Student: The target is SoxR, a transcriptional regulator of sulfur oxidation from Alphaproteobacteria: MGGYLALPDGQSLDHGEPQHTDRPAVEDALLPTSALCHEDLQTEARAAADFLKAMGHEGRLLMLYHLCERDCSVTELEKLILSRQAAVSQQLARLRHEKLVTTRREGNQIIYSLADERVREAVLLMQRMFRQPKF

The starting minibinder has 66 residues: MKDVKDFTIDEINEYIIELYEEGMMNGLSEEIRSILEEAVEELERLGGDEEKLAIAKIMVEDLYND

Structure prediction before any mutation:
Amino acid sequence: MGGYLALPDGQSLDHGEPQHTDRPAVEDALLPTSALCHEDLQTEARAAADFLKAMGHEGRLLMLYHLCERDCSVTELEKLILSRQAAVSQQLARLRHEKLVTTRREGNQIIYSLADERVREAVLLMQRMFRQPKF
Amino acid sequence: MKDVKDFTIDEINEYIIELYEEGMMNGLSEEIRSILEEAVEELERLGGDEEKLAIAKIMVEDLYND
């Protein structure tokens, strides 16, 4: 995997300071440092913005707070948030579509979990940033 | 199954949620898919809460990505 192409052309294979020459990213290897170009930053910013938009609703964020503590069914979240099951199902569908939560079937219930550690870290950060002091 | 053209906007929204939950539990059958598509089309034709329509479309797309 690591062999670089050596060209036996009889001339120096000097890769010293070239005139300004861009090098393409290697398709299946680590991206070069120049691969953090404007388009890569735009793609990352779009993904992060979509993630924040999915969290940017009080009801959805409350559901994510509860899911940080344990996996929950729709019925459990309904009781914890004091909201109608239909409204809870709608917001969970948004979270699942945006890949902030995943589901599994347990008997006659669908159980929701945080999708990954990225989501947990983000939710805990939000909770820490806005935590109210208790007396 | 009932014809969604006889439903009010609220009834269609509740029906979509029920079908979504059934699809999540038991999988998306061709019958459920067809009914969901008709329900979303009828909800769109009747007009109403744009936010609920957008969520209904998300719910359908979410099932199709199964």

Where do they meet?

Tutor: The binder's first and third helices lie against a helical stretch of the target from Ala86 to His97, and the first also reaches the strands and loop from Thr103 to Ile110. Every residue we number above 66 is the target's, and the rest are the binder's. All structures and binding effects here are computed, not measured.

Student: With that design as the baseline, what does glutamate 21 to aspartate do?

Tutor: Glu21, in the first helix, hydrogen-bonds to the target's Ser89. The modelled interaction is essentially unchanged, so the baseline stays. Asp21 keeps that bond, suggesting that either length of acid can reach.

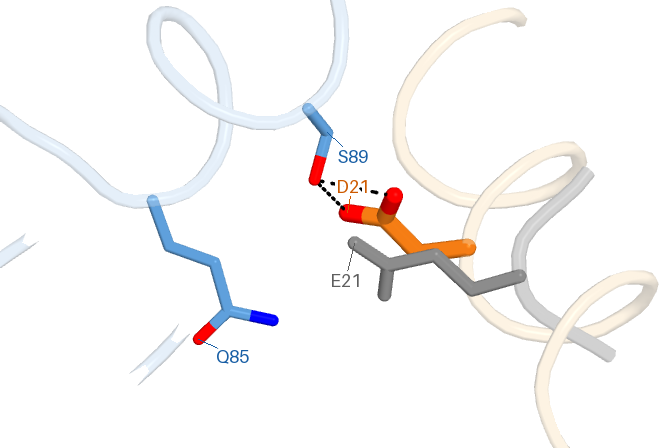
Glutamate 21 to aspartate, with the old side chain gray, the new one orange, and target Gln85 and Ser89 blue. These views use one predicted model apiece and draw its polar contacts as dashes; the discussion ignores those that don't recur across predictions.

Student: And methionine 25 to tyrosine with aspartate 66 to tyrosine?

Tutor: Met25 rests against Arg105, Asn108, Gln109 and Ile110, and its backbone hydrogen-bonds to Arg105. The terminal Asp66 forms a salt bridge with Arg96. The pair is computed to be about neutral and is not kept. Tyr25 touches only Ile110 and Tyr66 lies against Arg96, while Met24 and Met59 lose some packing. New hydrogen bonds, from Asn13 to Gln90 and the Met24 backbone to Arg105, may compensate.

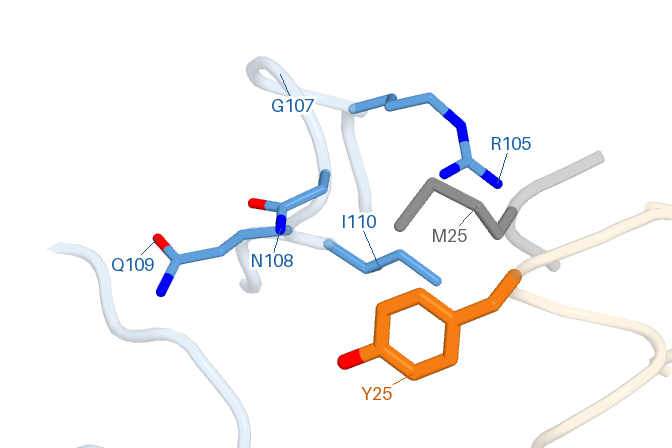
Methionine 25 to tyrosine, beside target Arg105, Asn108, Gln109 and Ile110.

Student: What about tyrosine 20 to glutamine?

Tutor: Tyr20, in the first helix, covers Ala93. The modelled interaction gets much weaker. No reliable bound arrangement emerges, but a smaller polar side chain probably cannot bury alanine's methyl group as the ring does.

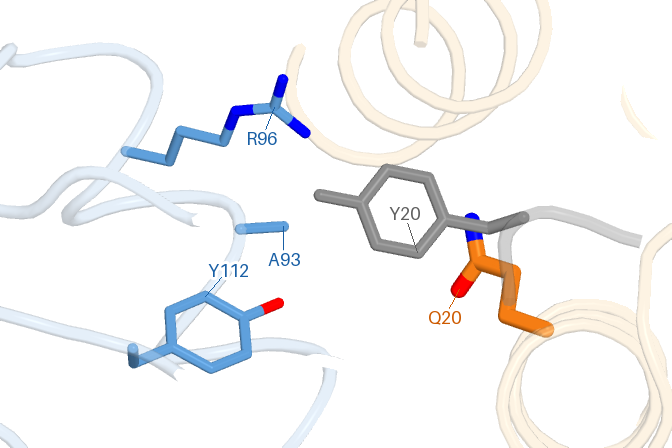
Tyrosine 20 to glutamine, near target Ala93, Arg96 and Tyr112.

Student: Isoleucine 17 to leucine?

Tutor: Ile17, a turn earlier, sits against Ala86 and Gln90. This mutation is computed to be unfavorable, and the mutant's placement is uncertain. The residues are equal in size, so the branching may matter.

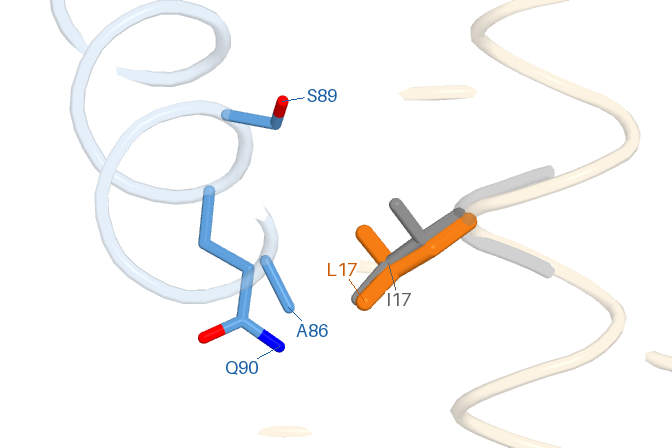
Isoleucine 17 to leucine, with target Ala86, Ser89 and Gln90.

Student: How does methionine 25 to tyrosine fare with aspartate 62 to tryptophan?

Tutor: Met25 lies along the target's strands and loop, while Asp62, in the third helix, makes a salt bridge with Arg96. Together the mutations are computed to be strongly unfavorable, leaving no dependable structure. The lost charge pair is a likely cause, since Tyr25 is tolerated in the earlier mutant, but it is not isolated here.

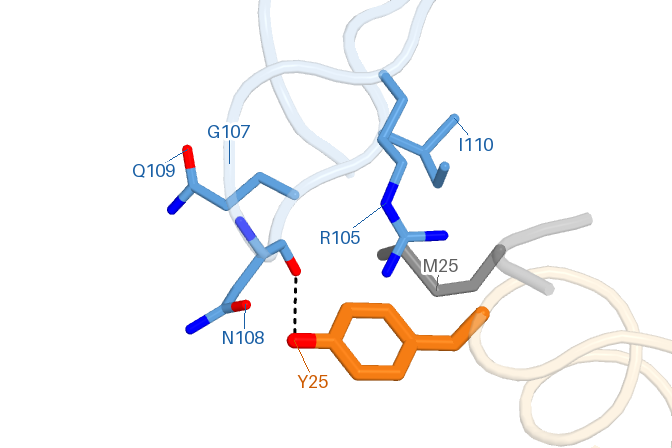
Methionine 25 to tyrosine, near target Arg105 and Gly107 through Ile110.

Student: Asparagine 65 to tyrosine?

Tutor: Asn65 ends the third helix and has no lasting target contact. The modelled interaction holds level, and the baseline stands. The tyrosine finds no steady partner either.

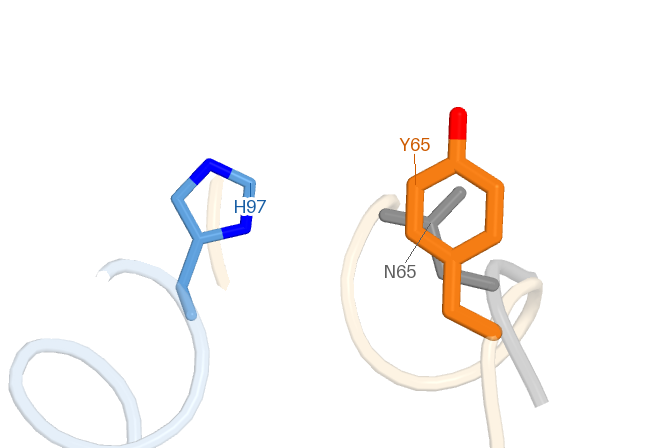
Asparagine 65 to tyrosine, with target His97.

Student: What of isoleucine 55 to asparagine plus methionine 59 to phenylalanine?

Tutor: Both original residues touch Gln90 from the third helix, and Met59 also meets Ala93. Here the modelled interaction gets weaker, and the geometry is unclear. Added polarity at 55, a rigid ring at 59, or both could disturb the packing.

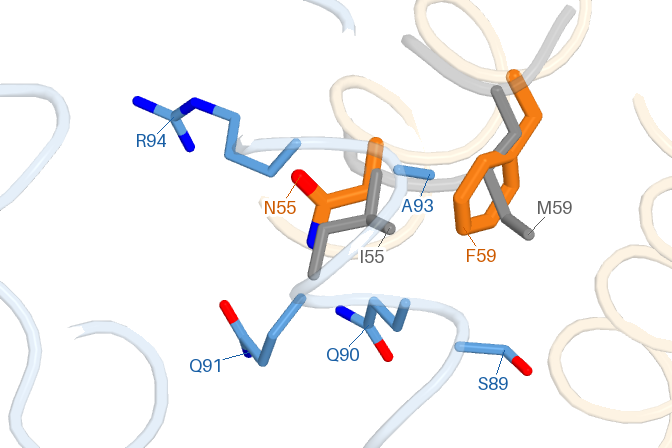
Isoleucine 55 to asparagine and methionine 59 to phenylalanine, near target Gln90, Ala93 and Arg94.

Student: And alanine 54 to glutamate with aspartate 66 to glutamine?

Tutor: Ala54, in the third helix, has no steady contact, and Asp66 pairs with Arg96. The combination is computed to be favorable and becomes the baseline. Glu54 only grazes Arg94, as Gln66 does Arg96. An acid near Arg94 may help, but such faint contacts do not settle which mutation matters.

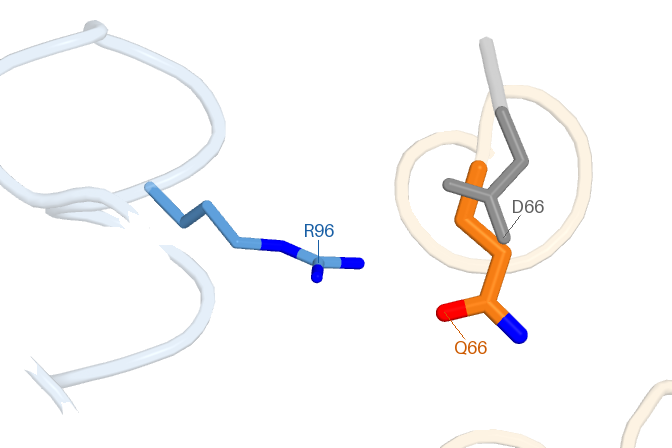
Aspartate 66 to glutamine, beside target Arg96.

Student: Methionine 24 to arginine with methionine 59 to glycine?

Tutor: Met24, in the first helix, nestles among Arg96, Thr103 and Ile110, while Met59 meets Gln90 and Ala93. The modelled interaction gets far weaker, with no trustworthy placement. Arg24 might repel Arg96, and glycine would remove packing and could loosen its helix.

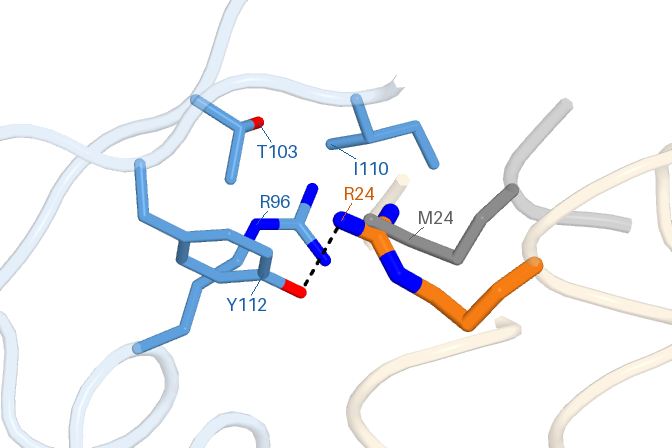
Methionine 24 to arginine, among target Arg96, Thr103, Ile110 and Tyr112.

Student: What about methionine 24 to glycine alone?

Tutor: That removes the side chain touching Arg96, Thr103 and Ile110, and it is computed to be very unfavorable. The bound structure is uncertain, but lost nonpolar packing and a floppier helix are plausible reasons.

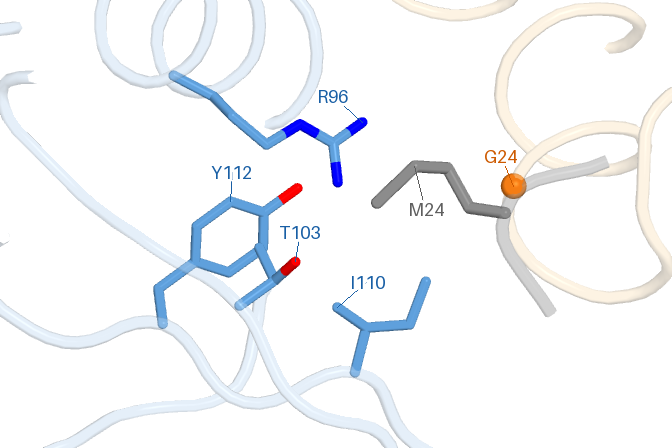
Methionine 24 to glycine, with target Arg96, Thr103, Ile110 and Tyr112.

Student: Aspartate 6 to lysine with glutamate 37 to aspartate?

Tutor: Neither Asp6, in a loop, nor Glu37, in the second helix, steadily touches the target. The modelled interaction gets stronger, and both mutations join the baseline. The new residues also lack steady partners, so contacts do not explain the gain.

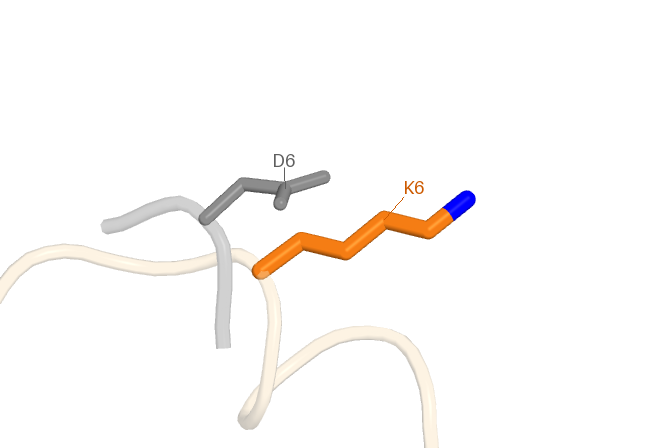
Aspartate 6 to lysine, with no target residue close enough to draw.

Student: How about methionine 25 to glutamine?

Tutor: Met25 still packs along Arg105 and Asn108 through Ile110. The swap is computed to be unfavorable. Gln25 keeps the backbone bond to Arg105 and bonds to the Asn108 backbone, while the Met24 backbone gains a bond to Arg105. These apparently cannot repay the lost packing.

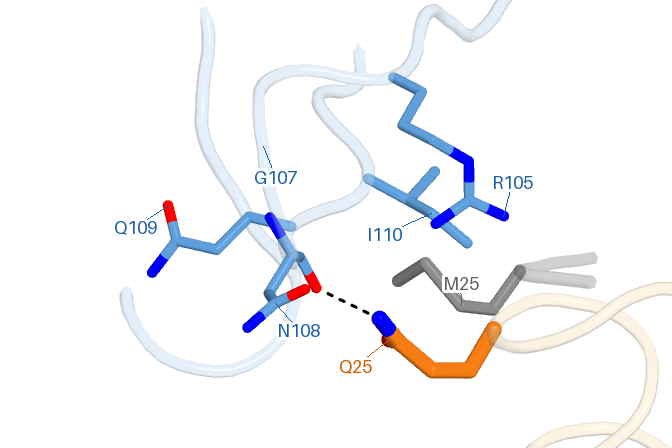
Methionine 25 to glutamine, beside target Arg105, Asn108, Gln109 and Ile110.

Student: Glutamate 21 to phenylalanine?

Tutor: Glu21 touches and hydrogen-bonds to Ser89. With this mutation the modelled interaction gets stronger, giving a new baseline. Phe21 gives up the bond but rests on Ser89 and reaches Val74. Covering that nonpolar side chain is probably worth more than the polar contact.

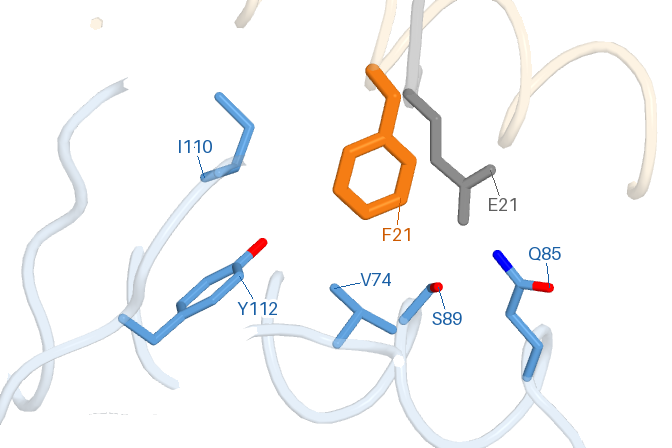
Glutamate 21 to phenylalanine, near target Val74, Ser89, Ile110 and Tyr112.

Student: And isoleucine 58 to arginine?

Tutor: Ile58, in the third helix, leans on Arg94 and His97. The mutant is computed to be strongly unfavorable. Arg58 loses His97 and brings its positive charge close to Arg94, which likely repels it.

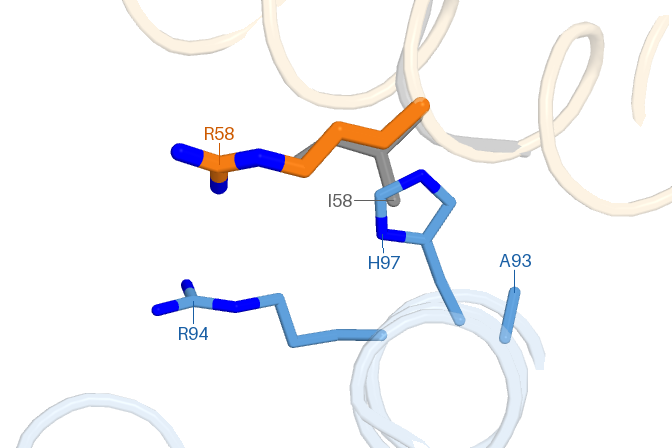
Isoleucine 58 to arginine, with target Ala93, Arg94 and His97.

Student: What does aspartate 62 to threonine do?

Tutor: In this baseline Asp62 touches Arg96 and His97, with a salt bridge to the former and a hydrogen bond to the latter's backbone. The modelled interaction gets much weaker. Thr62 retains only packing against Arg96. Although Tyr20 gains a bond to Arg96, Ile58, Met59 and Glu61 all lose contacts, suggesting that the aspartate anchors the third helix.

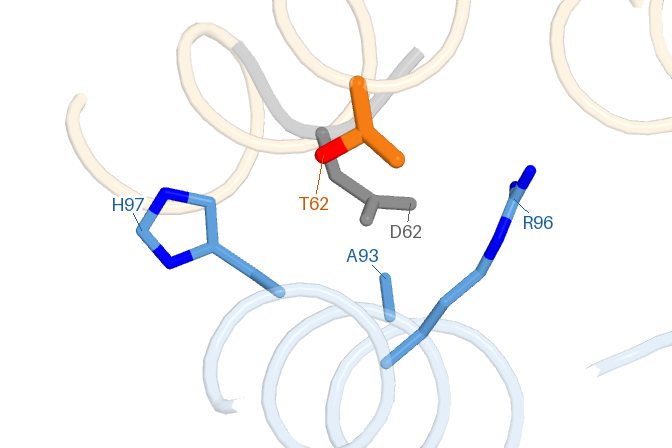
Aspartate 62 to threonine, near target Ala93, Arg96 and His97.

Student: Methionine 25 to tyrosine with aspartate 62 to alanine?

Tutor: Met25 holds the strands and loop, and Asp62 holds Arg96 and His97. Replacing both is computed to be highly unfavorable. The mutant cannot be placed confidently, but the result fits a need for the acid at 62, without excluding a cost from Tyr25.

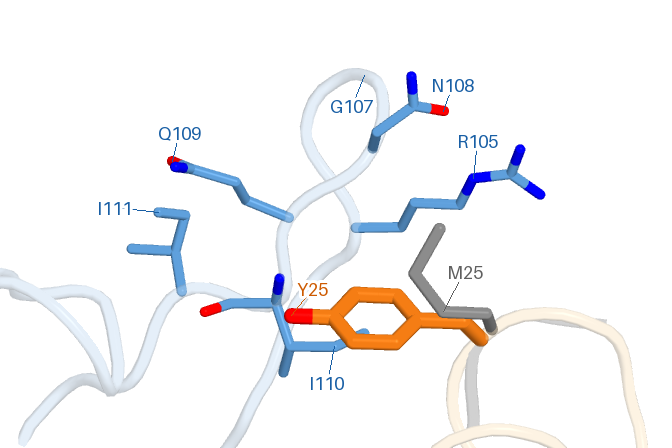
Methionine 25 to tyrosine, laid onto the earlier design's pose, near target Arg105 and Gly107 through Ile111.

Student: And isoleucine 17 to methionine with glutamate 61 to arginine?

Tutor: Ile17 meets Ala86 and Gln90, while Glu61, in the third helix, touches and hydrogen-bonds to His97. The modelled interaction gets far weaker. Met17 keeps its partners and adds Ser89, but Arg61 only brushes His97, and Met59 loses Gln90. The lost bond and a positive charge near the target's arginines may be responsible, though Met17 could contribute.

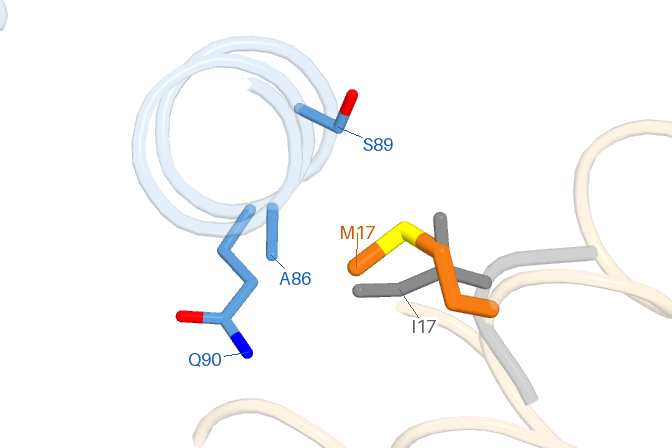
Isoleucine 17 to methionine, beside target Ala86, Ser89 and Gln90.

Student: Which design comes out best?

Tutor: The one combining Lys6, Phe21, Asp37, Glu54 and Gln66: MKDVKKFTIDEINEYIIELYFEGMMNGLSEEIRSILDEAVEELERLGGDEEKLEIAKIMVEDLYNQ

Its interface is confidently predicted, and its modelled interaction is much stronger than the starting design's.

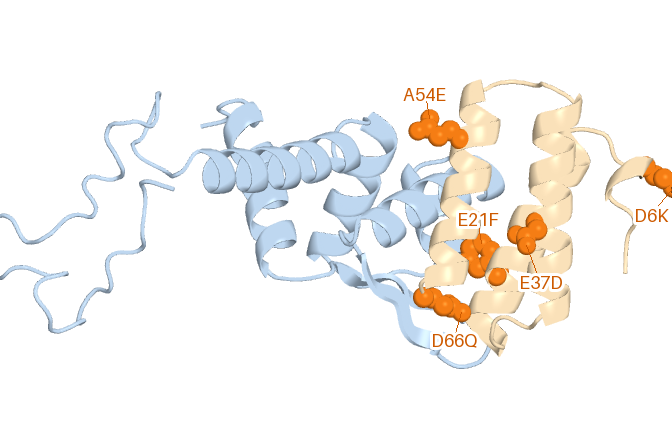
The final complex, with the target pale blue, the binder pale orange, and side chains that differ from the start as orange spheres.

Student: So what does this target want from a binder?

Tutor: Along the first helix, the predictions favor substantial, largely nonpolar side chains: isoleucine at 17 against Ala86 and Gln90, tyrosine at 20 over Ala93, phenylalanine at 21 reaching Val74, and methionines at 24 and 25 around Ile110. Along the third, they favor keeping Ile55, Ile58 and Met59 for packing, with Glu61 at His97 and especially Asp62 at Arg96. They argue against positive charges facing Arg94 and Arg96, glycine or polar amides in place of packing residues, and giving up the acid at 62.